# Recognition of a DUF503 protein by a helical minibinder

The target is a DUF503 domain-containing protein from Oceanithermus, or possibly one domain of it.

Target sequence: MKTYVGVFTARLETPWVTSLKEKRAVIRPVMERIKARFPVSAARVAGLDEHGWEQVGFSVVGGDAEWVDGVLDAVERFLYAAGEYRVVVLAREVLVFDGTMTPGAER

Starting design: MLSRSELVSRVRRRLEAYIRRMNDEQRQAANSILRMLRSVERRSKDDADFRERFKIVIRYNLRELRSLLGDEDADFIEDILDVVDQ

Co-folded model of the target and the binder:
């Protein structure tokens, strides 16, 4: 049995926003709803001191690659549907984690 | 001089005229733009602040708006930007 880790990262763009307080008011409710609705870990990963953008990330662990990908697809669709921001997807990947892989090795 | 709500409503009504021929991705883009405009309407300090932010939203989404609107509305974006400066 293999363990799969899904990772989804995106940049949220808010160039009409003029303060960090305002950016957080736009983004925080969406991040909280995602955490409440989907079985993911969520984080704000870059742009924390910028008012015009923020990078966010999500992860999920599961035993079925299709299920993991389906969770990330649902999070992505929710992120687009819920927000007062523009979404730029940076990465969406499903990785296998079985203990036989070495970091950086082509196999 | 049009109010904040009338400017937002003009964009909404124009996008809604095309909604039946939009795919899911296009509808998401249209709804996202409208949410941005409603956010600006709600959060702006005064009409001058609103008008500057409204222009930023429109210009930032210009390519998407042109893709979502039909050829018969090719001038709509320029017209709304001219009105907001009045």
């Amino acid at each position: 049995m293999k363990t799969y880790v899904g990772v989804f990262t995106a940049r949220l763009e808010t160039p009409w926003v003029t303060s960090l307080k305002e950016k957080r008011a736009v983004i925080r409710p969406v991040m909280e709803r995602i955490k409440a609705r989907f079985p993911v870990s969520a984080a704000r990963v870059a742009g924390l001191d910028e008012h015009g953008w923020e990078q966010v990330g999500f992860s999920v662990v599961g035993g079925d690659a299709e299920w993991v990908d389906g969770v990330l697809d649902a999070v992505e669709r929710f992120l687009y549907a819920a927000g007062e921001y523009r979404v730029v997807v940076l990465a969406r990947e499903v990785l296998v984690f079985d203990g036989t892989m070495t970091p950086g090795a082509e196999r | 001089m049009l109010s904040r709500s009338e400017l937002v409503s003009r964009v909404r009504r124009r996008l809604e005229a095309y909604i039946r021929r939009m795919n899911d991705e296009q509808r998401q883009a249209a709804n996202s733009i409208l949410r941005m405009l409603r956010s600006v309407e709600r959060r702006s300090k005064d009409d001058a602040d609103f008008r500057e932010r409204f222009k930023i939203v429109i210009r930032y989404n210009l390519r998407e708006l042109r893709s979502l609107l039909g050829d018969e509305d090719a001038d709509f974006i320029e017209d709304i930007l001219d009105v907001v400066d009045q």

The 86-residue binder rests its second and third helices mainly against two target loops. On helix 2, its Met36 and Val40 cover target Trp16, while Arg35, Ser39, Arg42 and Arg43 engage the stretch from target Tyr80 to Glu84. Helix 3 meets the loop around target Trp16 through Arg53, Ile56, Val57 and Tyr60.

All structures and binding effects described here are inferred by computation, not observed. Each round is compared with the reference, the best design so far. Residues belong to the binder unless marked as the target's.

## Round 1: tryptophan in place of Arg35, tyrosine in place of Arg42

Arg35 hydrogen-bonds to the backbone of target Tyr80, Ala81 and Gly83, and Arg42 forms a salt bridge with target Glu84. The variant is expected to be a weaker binder, and no reliable complex emerges. Aromatic rings probably cannot reproduce arginine's charge and multiple hydrogen bonds.

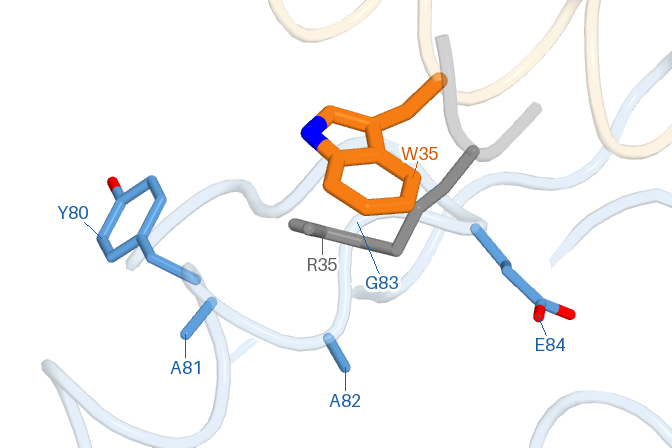
Tryptophan in place of Arg35 near target Tyr80 to Glu84, with the old side chain gray, the new one orange and target residues blue. Only one of the repeated predictions is pictured each time, with dashes for its possible hydrogen bonds; the text goes by what most predictions agree on, which may be fewer bonds.

## Round 2: histidine in place of Arg43, alanine in place of Ile56

Arg43 touches target Glu22 and pairs with target Glu84, while Ile56 lies against target Pro15 and Trp16. A weaker binder is expected, with its placement uncertain. Giving up a salt bridge and nonpolar contact together may cost too much.

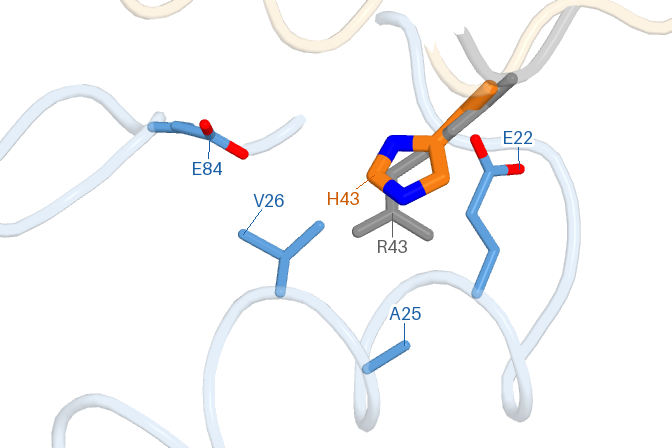
Histidine in place of Arg43, with target Glu22 and Glu84.

## Round 3: alanine in place of Ser39, histidine in place of Glu64

Ser39 hydrogen-bonds to target Glu84; Glu64, on helix 3, has no lasting contact. This design is expected to be a stronger binder and becomes the reference. Ala39 packs against target Trp16 and Glu84, and Arg53 also settles onto that tryptophan, although a few contacts elsewhere lapse. His64 finds no steady partner. A small nonpolar group may suit the tryptophan's edge better than a hydroxyl.

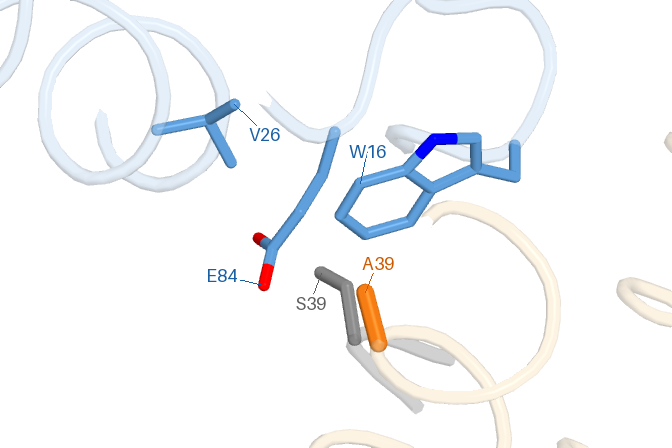
Alanine in place of Ser39, with target Trp16 and Glu84.

## Round 4: threonine in place of Ser32, methionine in place of Arg53, tryptophan in place of Tyr60

Ser32, on helix 2, hydrogen-bonds to the backbone of target Tyr85, and Tyr60 to target Glu13. Arg53 binds the backbone and ring of target Trp16 and pairs with target Glu22. The expectation is a much weaker binder, without a dependable pose. Methionine cannot make Arg53's polar bonds, though the other substitutions may contribute.

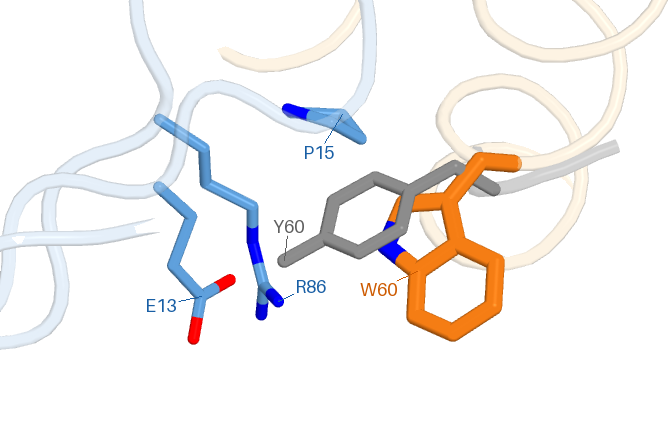
Tryptophan in place of Tyr60, overlaid on the earlier pose, with target Glu13, Pro15 and Arg86.

## Round 5: isoleucine in place of Gln28, alanine in place of Ile56, asparagine in place of Tyr60, alanine in place of Asp79

Gln28, on helix 2, rests on target Tyr80. Ile56 and Tyr60 touch target Pro15, Tyr60 also bonds to target Glu13, and Asp79, on helix 4, has no steady contact. Together the substitutions are expected to give a stronger binder, and all are kept. The new residues preserve these contacts, and Arg53 gains a hydrogen bond to target Thr18, while Arg43 loses its salt bridge. Smaller side chains may let helix 3 seat better.

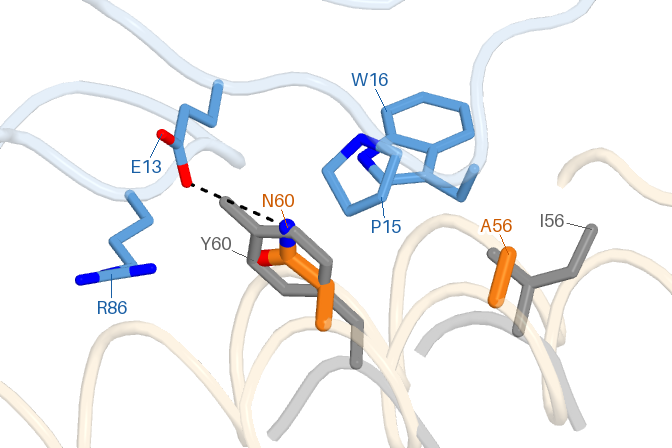
Asparagine in place of Tyr60 and alanine in place of Ile56, with target Glu13, Pro15 and Trp16.

## Round 6: valine in place of Ser32, lysine in place of Arg35 and Met36, threonine in place of Ala56

Ser32 and Arg35 bond to the target backbone, and Ala56 touches target Pro15. Met36 nestles among target Pro15, Trp16 and Glu84 to Arg86. This variant is expected to be a far weaker binder and cannot be placed reliably. Lys36 would probably bury a charge, and Lys35 lacks arginine's broad hydrogen-bonding group.

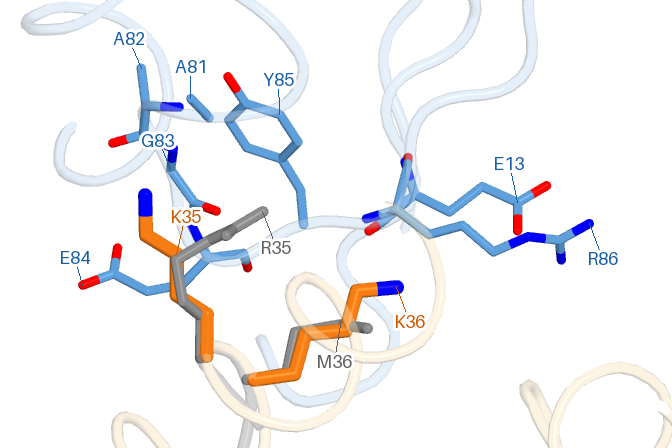
Lysine in place of Met36 and Arg35, overlaid on the earlier pose, with target Ala81 to Arg86.

## Round 7: histidine in place of Arg53, tyrosine in place of Val57

Both original residues touch target Trp16, and Arg53 also binds target Thr18 and Glu22. A much weaker binder is expected, with no convincing complex. Histidine is probably too short for Arg53's network, and tyrosine may crowd the tryptophan.

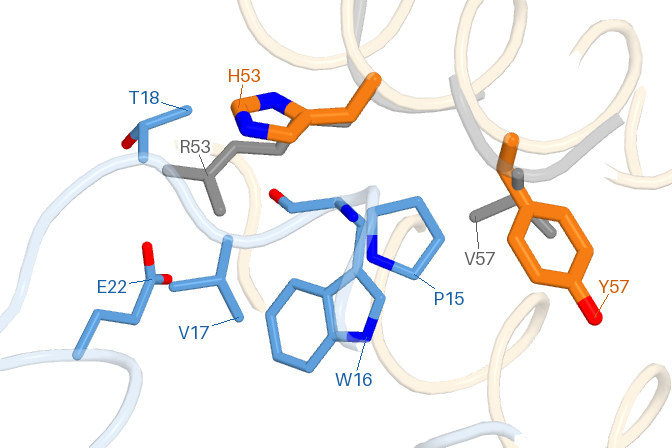
Histidine in place of Arg53 and tyrosine in place of Val57, overlaid on the earlier pose, with target Trp16, Thr18 and Glu22.

## Round 8: phenylalanine in place of Asn60, glutamate in place of His64, aspartate in place of Ala79

Asn60 hydrogen-bonds to target Glu13, His64 now bonds to target Arg86, and Ala79 has no regular partner. The result is expected to be a weaker binder. Phe60 packs against target Glu13 and Pro15 but cannot hydrogen-bond, and Glu64 only grazes target Arg86. Losing these polar links may explain the decline.

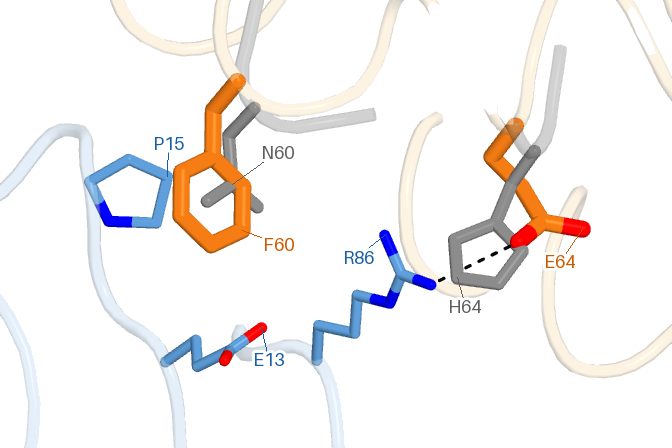
Phenylalanine in place of Asn60 and glutamate in place of His64, with target Glu13, Pro15 and Arg86.

## Round 9: isoleucine in place of Arg53, phenylalanine in place of His64

Arg53 links target Trp16, Thr18 and Glu22, while His64 meets target Arg86. The pair is expected to make a far weaker binder, with an unresolved pose. Neither new side chain can supply the hydrogen bonds it replaces, which is the likely cause.

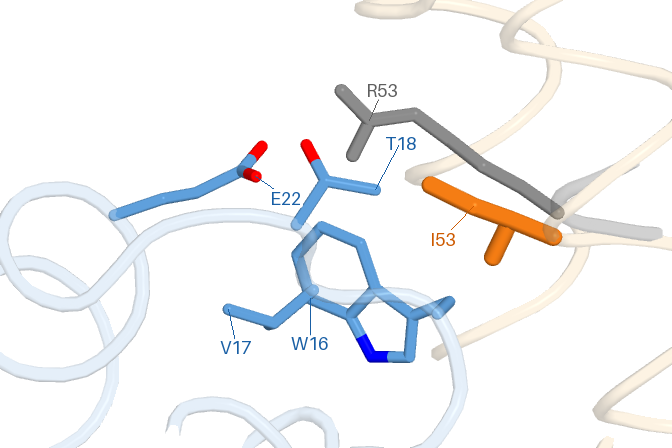
Isoleucine in place of Arg53, overlaid on the earlier pose, with target Trp16, Thr18 and Glu22.

## Round 10: isoleucine in place of Met36, lysine in place of Arg42, leucine in place of Arg53, serine in place of Val57

Met36, Arg53 and Val57 surround target Trp16, and Arg42 pairs with target Glu84. Here a much weaker binder is expected, lacking any well-defined placement. The tryptophan's surroundings change on several sides at once, so no single substitution can be blamed.

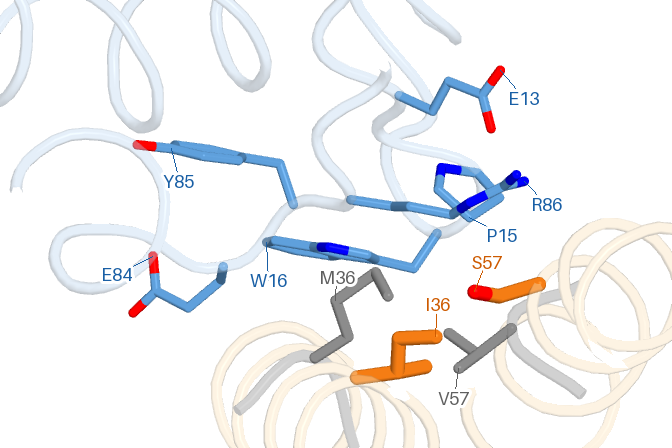
Isoleucine in place of Met36 and serine in place of Val57, overlaid on the earlier pose, with target Pro15, Trp16 and Tyr85.

## Round 11: leucine in place of Ile28 and Ala39

Ile28 lies on target Tyr80, and Ala39 against target Trp16 and Glu84. The variant is expected to be a far weaker binder. Both leucines keep these partners, but Arg42 loses its salt bridge, and Arg35 and Met36 lose some packing. Extra bulk at position 39 may wedge helix 2 away.

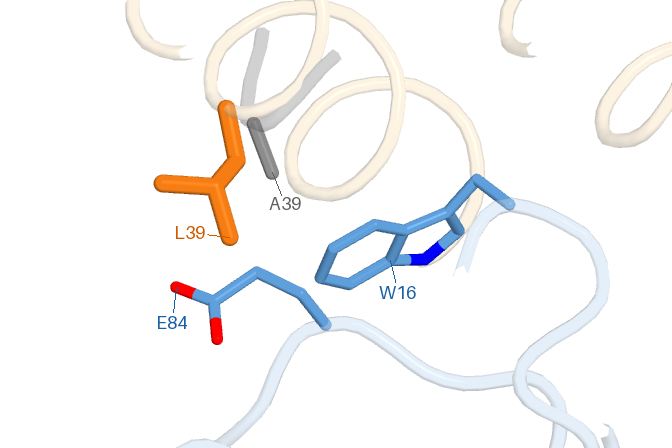
Leucine in place of Ala39, with target Trp16 and Glu84.

## Round 12: tyrosine in place of Asp24, aspartate in place of Glu78

Neither Asp24, on helix 2, nor Glu78, on helix 4, touches the target consistently. The design is expected to be a stronger binder and takes over as the reference. Tyr24 brushes target Arg77 and Tyr80, while Asp78 has no steady contact. The ring may extend the interface, but such light contact explains little.

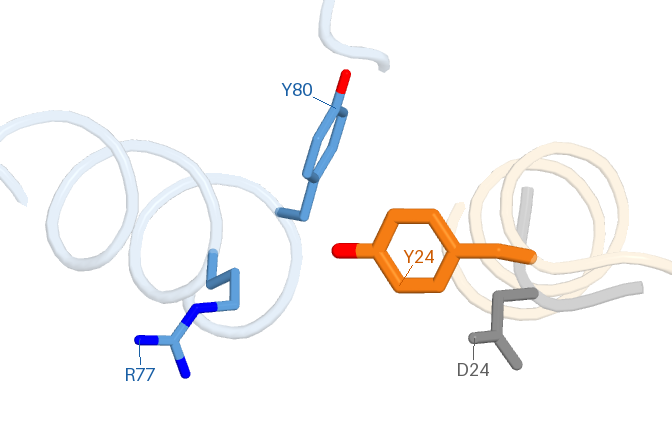
Tyrosine in place of Asp24, with target Arg77 and Tyr80.

## Round 13: lysine in place of Ser32, leucine in place of Ala39, glutamate in place of Arg53

Ser32 bonds to the backbone of target Tyr85, Ala39 and Arg53 touch target Trp16, and Arg53 pairs with target Glu22. A far weaker binder is expected. The pose shifts: Lys32 pairs with target Glu66 and Asp69, Leu39 meets target Tyr4 and Val96, and Glu53 has no lasting partner. Repulsion from target Glu22 and added bulk plausibly disfavor the original site.

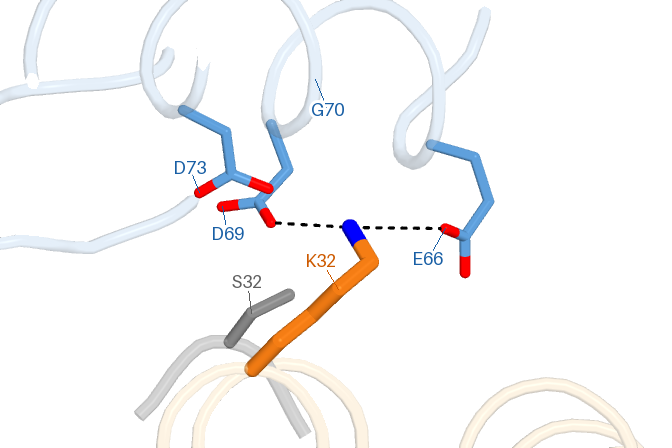
Lysine in place of Ser32, with the old binder overlaid on the new pose, near target Glu66 and Asp69.

## Round 14: arginine in place of Ile28, aspartate in place of Ala39, isoleucine in place of Ala56

The original residues touch target Tyr80, Trp16 and Pro15, respectively, with Ala39 also against target Glu84. This combination is expected to be a much weaker binder and yields no trustworthy complex. Asp39 is the leading suspect, since it would set a negative charge beside that glutamate.

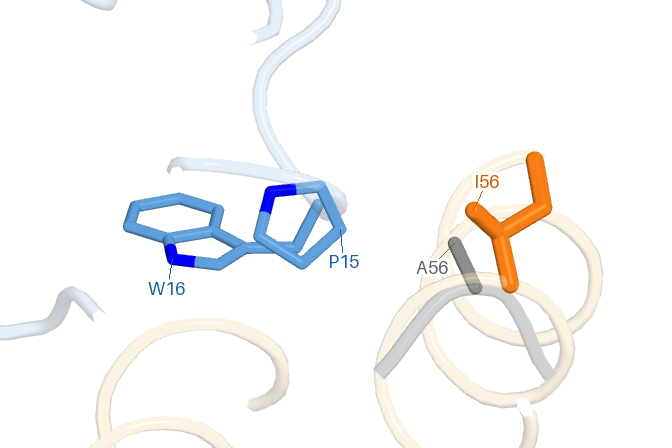
Isoleucine in place of Ala56, overlaid on the earlier pose, with target Pro15 and Trp16.

## Round 15: histidine in place of Arg43, leucine in place of Ile58

Arg43 now rests on target Trp16, while Ile58, on helix 3, makes no steady contact. The variant is expected to be a comparable binder, so the reference stays. His43 keeps the tryptophan contact. Unlike in round 2, there is no salt bridge here to lose, which may explain the tolerance.

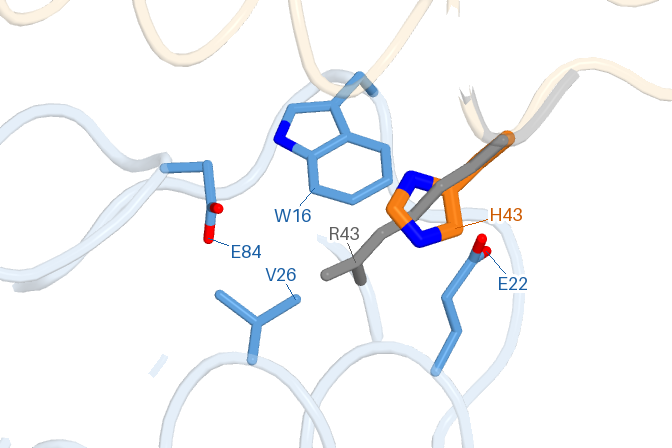
Histidine in place of Arg43, with target Trp16, Glu22 and Glu84.

## Round 16: arginine in place of Ile28, alanine in place of Ser32, histidine in place of Asn60

Ile28 touches target Tyr80, Ser32 bonds to the backbone of target Tyr85, and Asn60 contacts target Glu13, Pro15 and Arg86. A stronger binder is expected, and it becomes the reference. Arg28 still covers target Tyr80, and Ala32 only skims target Tyr85, so the serine's bond appears dispensable. His60 retains the asparagine's contacts and adds packing on target Glu13, perhaps usefully combining a ring with a hydrogen-bond donor.

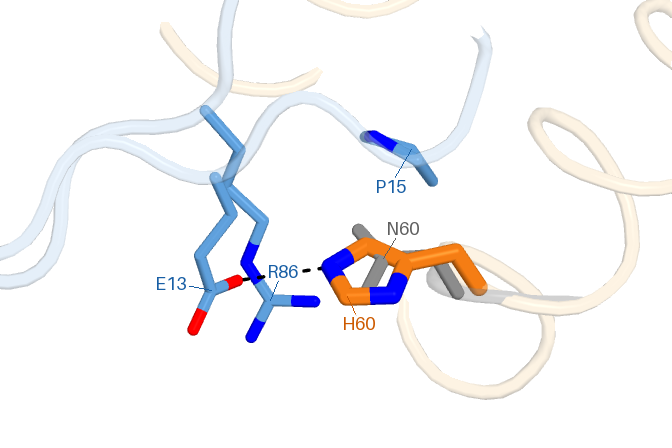
Histidine in place of Asn60, with target Glu13, Pro15 and Arg86.

## Round 17: glutamine in place of Arg28, aspartate in place of Ala32

Arg28 lies on target Tyr80, and Ala32 lightly touches target Tyr85. The variant is expected to be a far weaker binder. Gln28 keeps its partner, and Asp32 and His64 meet target Arg86, but His60 loses its backbone bond to that residue and Arg35 loses packing. A charged group in this close approach may disturb its neighbors.

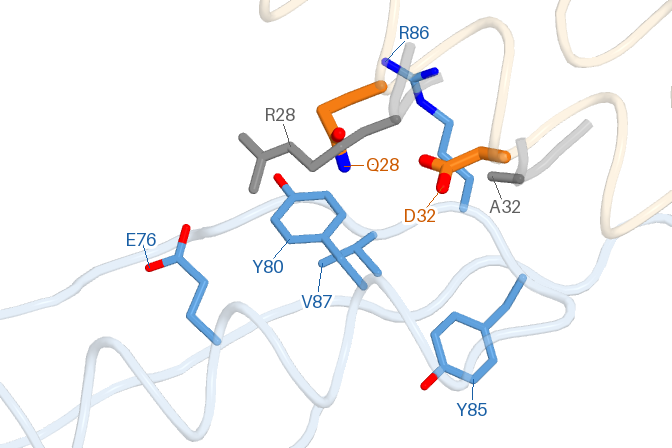
Aspartate in place of Ala32 and glutamine in place of Arg28, with target Tyr80, Tyr85 and Arg86.

## What the target asks of a binder

The best design is that of round 16, which also carries the surviving substitutions from rounds 3, 5 and 12. It is expected to be a much stronger binder than the start, and its interface is modelled with confidence.

Final design: MLSRSELVSRVRRRLEAYIRRMNYEQRRAANAILRMLRAVERRSKDDADFRERFKAVIRHNLRHLRSLLGDEDADFIDAILDVVDQ

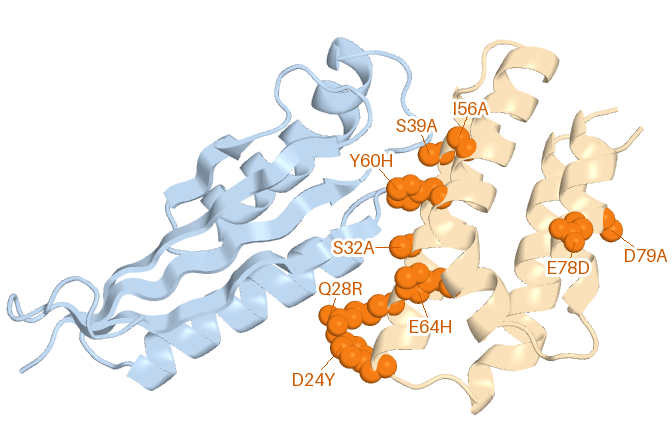
The final complex, with the target pale blue, the binder pale orange and side chains that differ from the start as orange spheres.

The predictions favor enclosing target Trp16 with nonpolar Met36, Ala39, Val40 and Val57, flanked by Arg43, where histidine can also serve. Two arginines appear to anchor this patch: Arg35 on the backbone of target Tyr80 and Gly83, and Arg53 on target Trp16, Thr18 and Glu22. Every variant replacing either is predicted to bind more weakly, though always alongside other substitutions.

At the edges, the predictions favor a hydrogen-bond donor such as His60 for target Glu13, a side chain at position 28 that covers target Tyr80, and Tyr24, which hydrogen-bonds to target Arg77 in the final model. Small residues suit positions 32, 39 and 56. The predictions disfavor bulk or charge at 32 and 39, a charge at 36, and loss of either arginine anchor.